Designing a minibinder against a flavobacterial cupin domain

The surface this binder covers combines an exposed strand edge, a hydrophobic patch bordered by aromatic loops, and a neighboring helical stretch. It belongs to a quercetin 2,3-dioxygenase C-terminal cupin domain-containing protein from Flavobacteriia.

Target sequence, possibly one domain of the protein: MHNDLALDVITFKVANSYKTNYETKENDSNKLIHRAYFKSNVLIVSDAISKDYSQIDTFVIYICTEVFVKVLLENKEYELAMGETILIPASIKKLELVPEKKSKLLEVYL

Starting minibinder, 91 residues: MSDEEFKDEVVIFNPDSDDPEGLAKLVRAILAIFRNNGALDEELKARGEKFLPDDPEPSDFKDPKYRKKGLEFLNFVMEVLYEELLKRSSS

Initially, binder V11 and F13 pair through backbone hydrogen bonds with target L87 and T85. The binder's first helix lies against target F59 and Y37, and its fourth helix reaches target L32, I33 and F38.

All structures and effects here are computed by comparing predicted interfaces; none is measured. Each trial edits the parent, the best design so far. Residues belong to the binder unless marked as the target's.

Trial 1. Does L86I+K87R damage the interface?

Prediction: No, binding likely holds. Neither fourth-helix position has a steady target contact in the parent. I86 only grazes target Y18, while R87 brings positive charge near target R35, which loses its salt bridge to binder E84. That bridge appears dispensable. The parent stays.

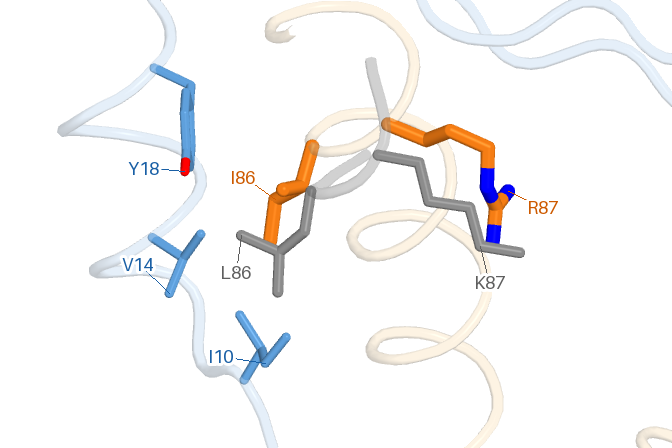
L86I+K87R, with old side chains gray, new ones orange, and target I10, V14 and Y18 blue. Here and below, any dashes link polar atoms that lie close in one sampled model; the text counts only contacts that most of the models share.

Trial 2. Is L85A+K87R expected to enhance or reduce affinity?

Prediction: Expected to do neither. In the fourth helix, leucine 85 touches target S17 and L32, whereas the shorter alanine keeps only the latter. Position 87 stays unengaged. The pose shifts and R88 loses its hydrogen bond to the target L32 backbone. Neither edit is kept.

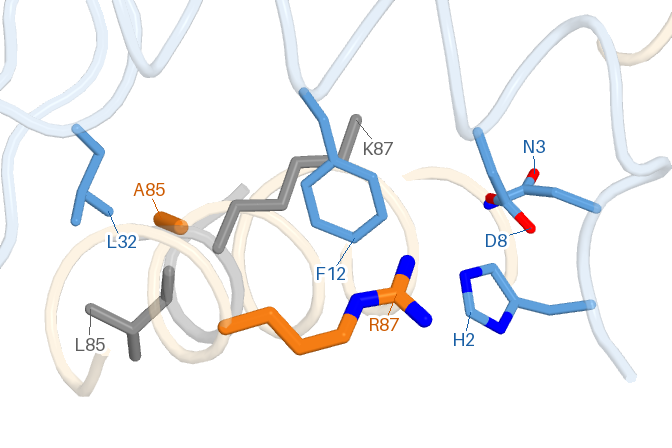
L85A+K87R near target F12 and L32, with the old binder overlaid on the new pose.

Trial 3. Should D8N+Y66V+F76Y+L85A go into affinity maturation?

Prediction: Optional; modelled binding seems unaffected. Loop residue 8 gives up its hydrogen bond to target S91, and A85 again retains target L32. Fourth-helix positions 66 and 76 make no lasting contact before or after, which may explain their tolerance. The parent stays.

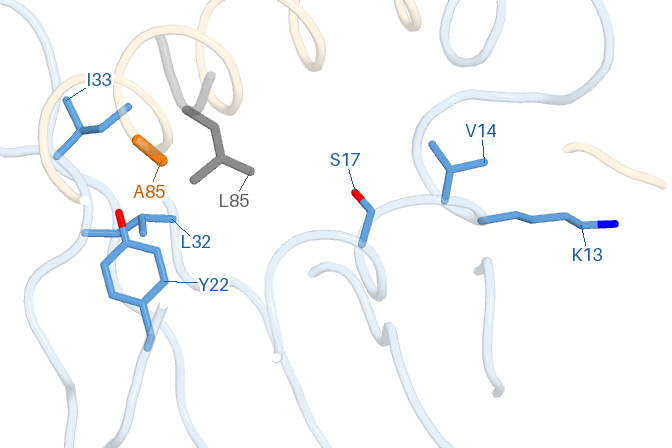
L85A beside target S17, Y22, L32 and I33.

Trial 4. Relative to the parent, would A29K+N37H raise or lower binding?

Prediction: Lower it, most likely. In the parent, first-helix A29 sits against target F59, and loop residue N37 hydrogen-bonds to the target Y37 backbone. The variant cannot be placed reliably, so its contacts are unknown. A long, charged lysine may fit poorly against the aromatic ring, but either edit could be responsible. Both are dropped.

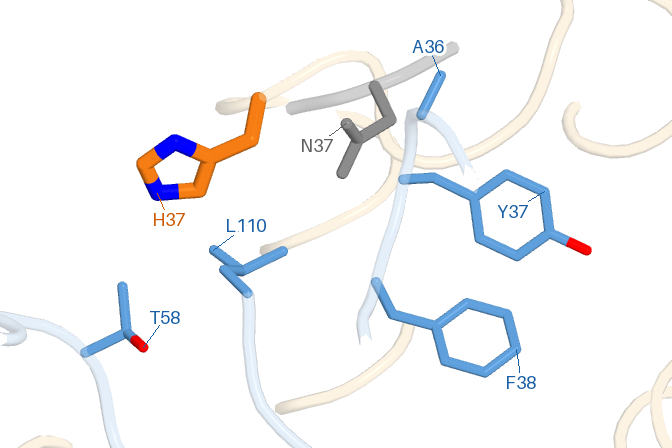
N37H near target A36, Y37 and F38, with the variant overlaid on the parent's pose.

Trial 5. I only have budget for variants that improve binding. Does I12L+L81F qualify?

Prediction: It qualifies; computed binding goes up. Strand residue 12 trades target Y78 for target E84 while keeping target I86. In the fourth helix, leucine 81 touches target I33 and F38; phenylalanine instead reaches target F38, L106 and V108, and gains a backbone hydrogen bond with target S40. The larger ring plausibly fills this hydrophobic patch better, though neither edit is tested alone. This variant becomes the parent.

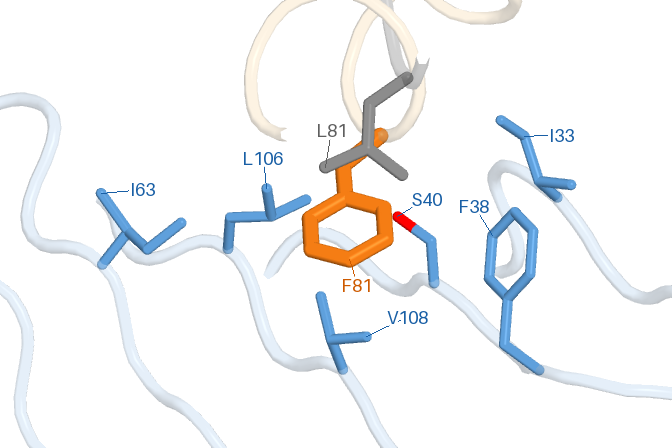
L81F among target F38, S40, L106 and V108.

Trial 6. Would F13V+R88E be preferred over the parent for engaging the target?

Prediction: No, the parent is expected to bind better. V13 preserves the strand's backbone bond to target T85, and fourth-helix position 88 has no steady partner either way. However, the pose shifts, separating P15 from target G83 and V80 from target F38. The F13 ring may help support the binder's shape. The edits are dropped.

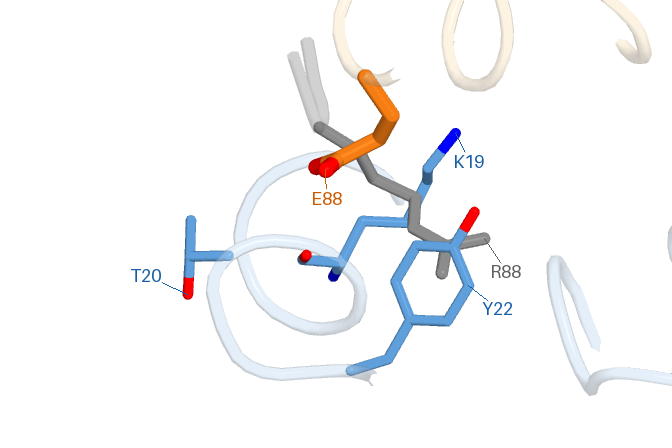
R88E near target K19, T20 and Y22, with the old binder overlaid on the new pose.

Trial 7. Can you tell me whether N75M+E79Y damages the interface?

Prediction: Yes, binding likely suffers. In the fourth helix, N75 rests against target V9, which methionine only brushes, and position 79 remains unengaged. As the pose moves, F81 loses its links to target S40 and L106. The added bulk seems to buy no useful packing, and the parent stays.

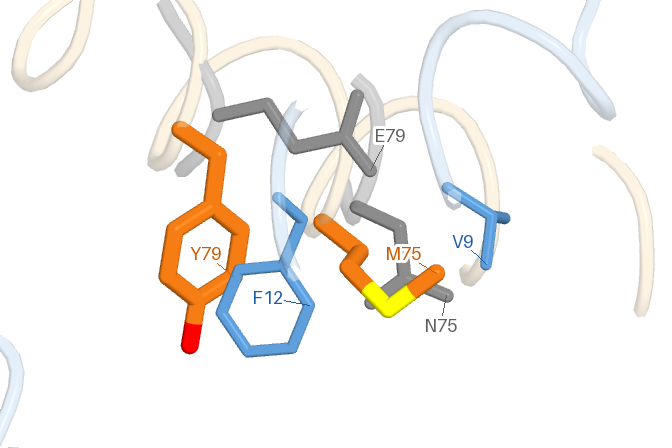
N75M+E79Y near target V9 and F12, with the old binder overlaid on the new pose.

Trial 8. Is Y82F+L85R expected to be affinity-enhancing or affinity-reducing?

Prediction: Expected to be neither. Removing the hydroxyl at fourth-helix position 82 costs a hydrogen bond to target T65, but the ring still meets target L106. R85 loses leucine's contact with target L32. A new hydrogen bond from E43 to target Y37 may compensate. Neither edit is kept.

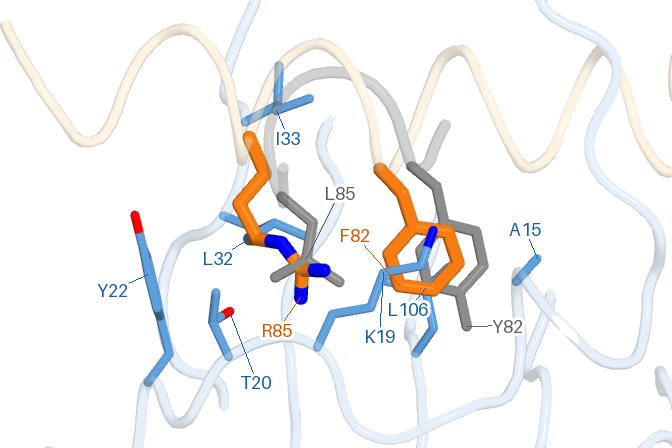
Y82F+L85R near target L32, I33 and L106.

Trial 9. Should V10F+A39L go into affinity maturation?

Prediction: No; it seems to undermine modelled binding. Both edits enlarge loop residues. F10 touches target Y78, I86 and P89, just as valine does, while position 39 exchanges a glancing contact with target Y37 for packing against target F38. The shifted pose hints at crowding, but the contacts alone do not explain the decline. The parent stays.

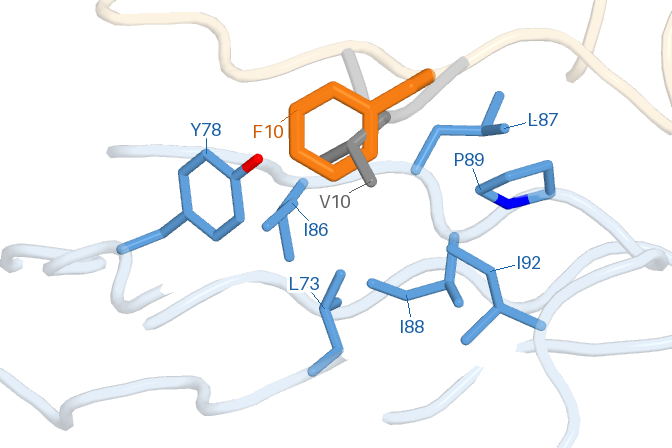
V10F beside target Y78, I86 and P89.

Trial 10. Would E9D+L85G be expected to raise or lower binding relative to the parent?

Prediction: Neither; binding would likely be unchanged. Loop residue 9 remains acidic and still skims target L87 and P89. Glycine removes the side chain touching target L32, and F81 loses target L106, while E84 regains its salt bridge to target R35. These changes may offset each other. The parent stays.

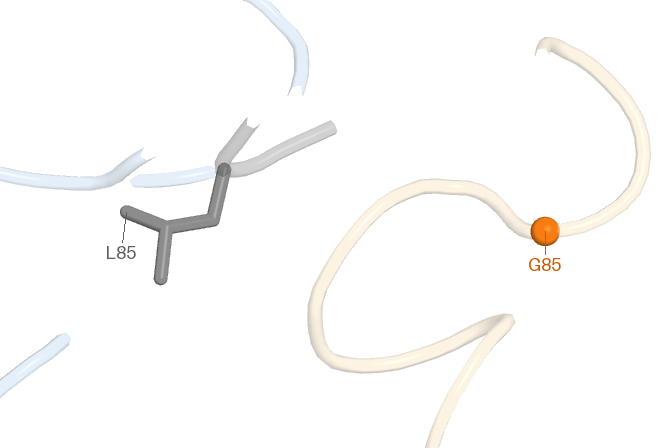
L85G, with the old binder overlaid on the new pose and no target residue close enough to draw.

Trial 11. With budget only for improved binding, does L71W+L85T qualify?

Prediction: It doesn't; computed binding goes down. Fourth-helix position 71 gains a contact with target L7, and T85 retains target L32. Yet the pose shifts, breaking the hydrogen bonds from D8 to target S91 and from F81 to target S40. Accommodating tryptophan may cost more than it gains, or threonine may suit the helix poorly. Both are dropped.

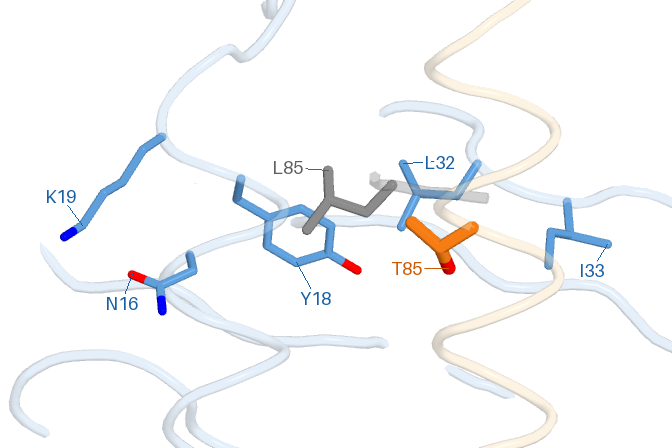
L85T beside target Y18, L32 and I33.

Trial 12. Would F13M+N37T+E72D+L86I be preferred over the parent?

Prediction: No, the parent is expected to bind far better. M13 keeps the backbone bond to target T85, and T37 sits more firmly against target Y37. Position 72 stays unengaged, and position 86 loses a faint contact with target Y18. Elsewhere, P15, V80 and F81 lose links to target G83, F38 and S40, respectively. Replacing F13 again accompanies a decline, but these edits cannot be separated. None is kept.

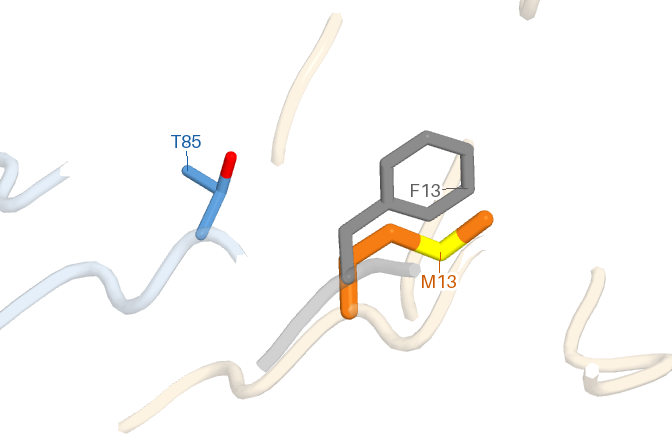
F13M beside target T85.

Trial 13. Does K7R+D16R+A32Y+N75E damage the interface?

Prediction: No, it likely benefits binding. In a shifted pose, loop residue R7 keeps backbone bonding to target S91 and adds a backbone bond to target A90 and a salt bridge to target D57. Two previously unengaged positions join in: loop residue R16 pairs with target D8, and first-helix Y32 lies against target F59 and L110. E75 loses asparagine's contact with target V9. Complementary charges and aromatic packing could both contribute. All four edits enter the new parent.

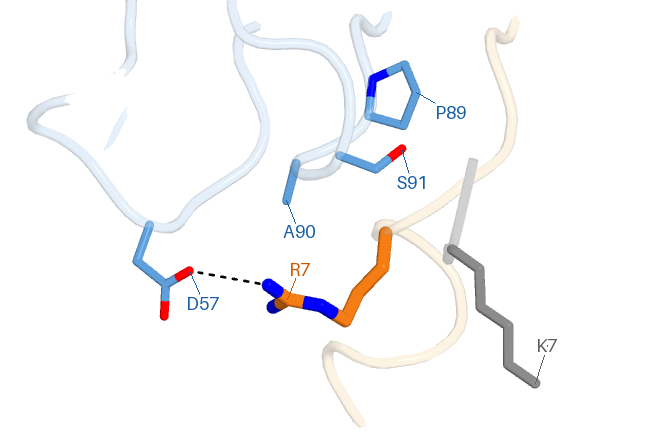
K7R beside target D57, A90 and S91.

Trial 14. Is D8V+L85N expected to enhance or reduce affinity?

Prediction: Expected to do neither. Valine cannot replace aspartate's hydrogen bond to target S91, and R7 loses its bond to target A90. N85 keeps target L32, releases target I33 and hydrogen-bonds to target Y18, perhaps balancing the losses. The parent stays.

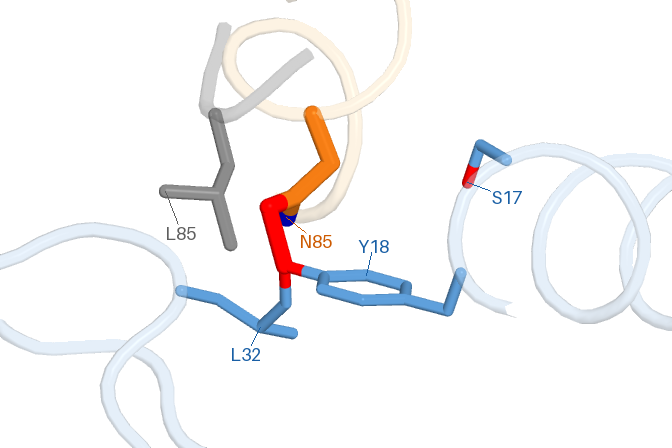
L85N near target S17, Y18 and L32, with the old binder overlaid on the new pose.

Trial 15. Should P15S+L26K go into affinity maturation?

Prediction: No; it seems to undermine modelled binding severely. In the parent, loop residue P15 rests on target G83 and E84, and first-helix L26 covers target T85. Neither replacement holds a contact, and the binder adopts a different pose. Losing proline's rigidity or putting charge in place of leucine may unsettle the neighboring strand pairing. Both are dropped.

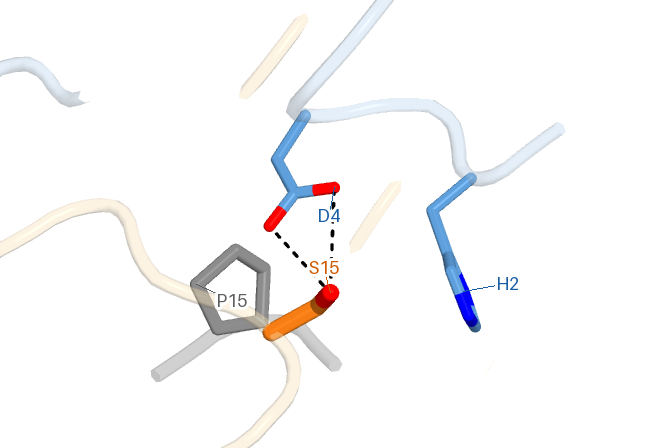
P15S near target H2 and D4, with the old binder overlaid on the new pose.

Trial 16. Relative to the parent, would R16Q+N37S raise or lower binding?

Prediction: Neither, most likely. Neutral glutamine loses the salt bridge to target D8, while S37 preserves contact with target Y37 and F38 despite a pose shift. This suggests that the R16 bridge is not essential to the earlier gain. The parent stays.

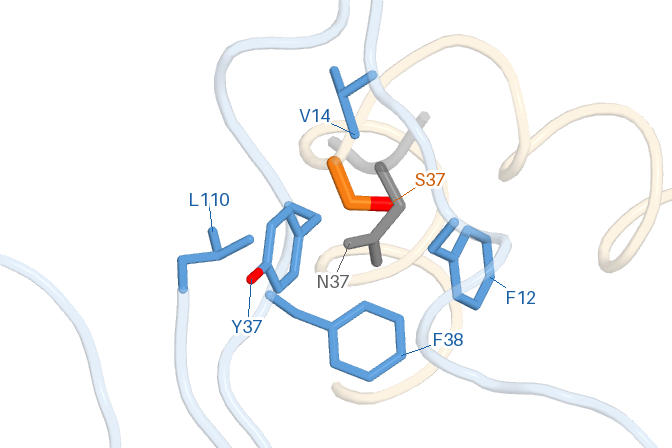
N37S near target Y37, F38 and L110, with the old binder overlaid on the new pose.

Trial 17. My budget covers only variants that improve binding. Does L85A+R88Q qualify?

Prediction: It qualifies; computed binding goes up. The pose shifts, taking position 85 from target L32 and I33 to target S40 and N41. Where arginine has no steady partner, Q88 hydrogen-bonds to the backbone of target F38 and S40. E84 also gains packing against target F38. Alanine may make room for the glutamine amide to reach the backbone, although L85A brings no gain in its earlier combinations. Both edits are kept.

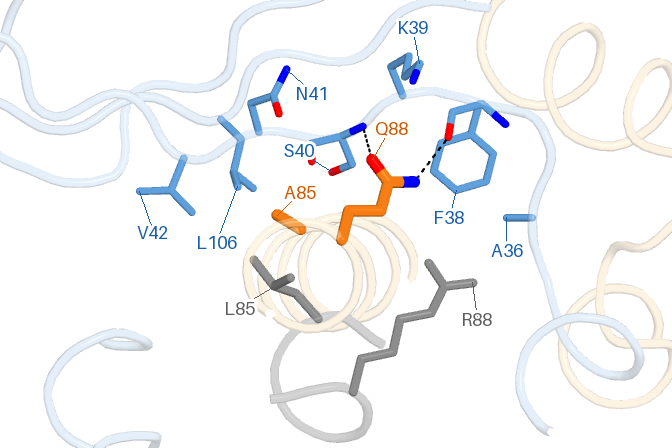
L85A+R88Q near target F38, S40 and N41, with the old binder overlaid on the new pose.

The best design overall carries K7R+I12L+D16R+A32Y+N75E+L81F+L85A+R88Q. It is predicted to bind far better than the start, and its interface is modelled with confidence.

Final sequence: MSDEEFRDEVVLFNPRSDDPEGLAKLVRAILYIFRNNGALDEELKARGEKFLPDDPEPSDFKDPKYRKKGLEFLEFVMEVFYEEALKQSSS

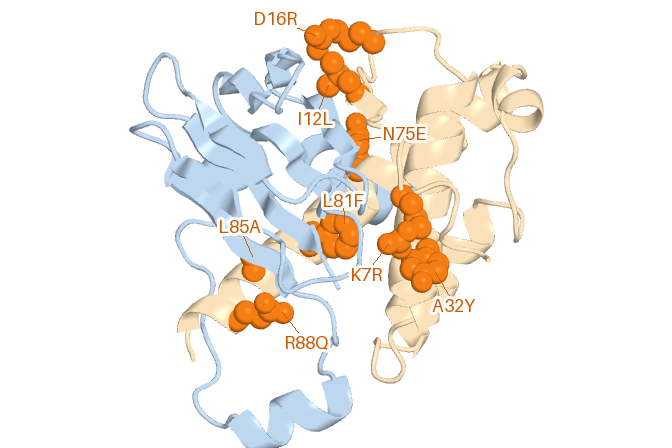
The final complex, with the target pale blue, the binder pale orange and changed side chains as orange spheres.

The predictions favor a binder that pairs the backbones of V11 and F13 with target L87 and T85, extended by backbone bonds from F6 and R7 to the target A90–S91 loop. Around this strand, they favor compact V10, aromatic F13, rigid P15 and hydrophobic L26. Small A29, aromatic Y32 and nonpolar I33 cover target F59, while F81 and Y82 supply rings for the patch formed by target F38, V42, L106 and V108. Small A85 together with polar Q88 suits the backbone around target S40.

Positions 8, 16 and 87 appear tolerant, as does 85 in several combinations. The predictions disfavor combinations that replace F13 or P15, put lysine at 26 or 29, enlarge 10 and 39, or cost F81 its bond to target S40. Because every trial combines edits, these preferences for individual positions remain inferences.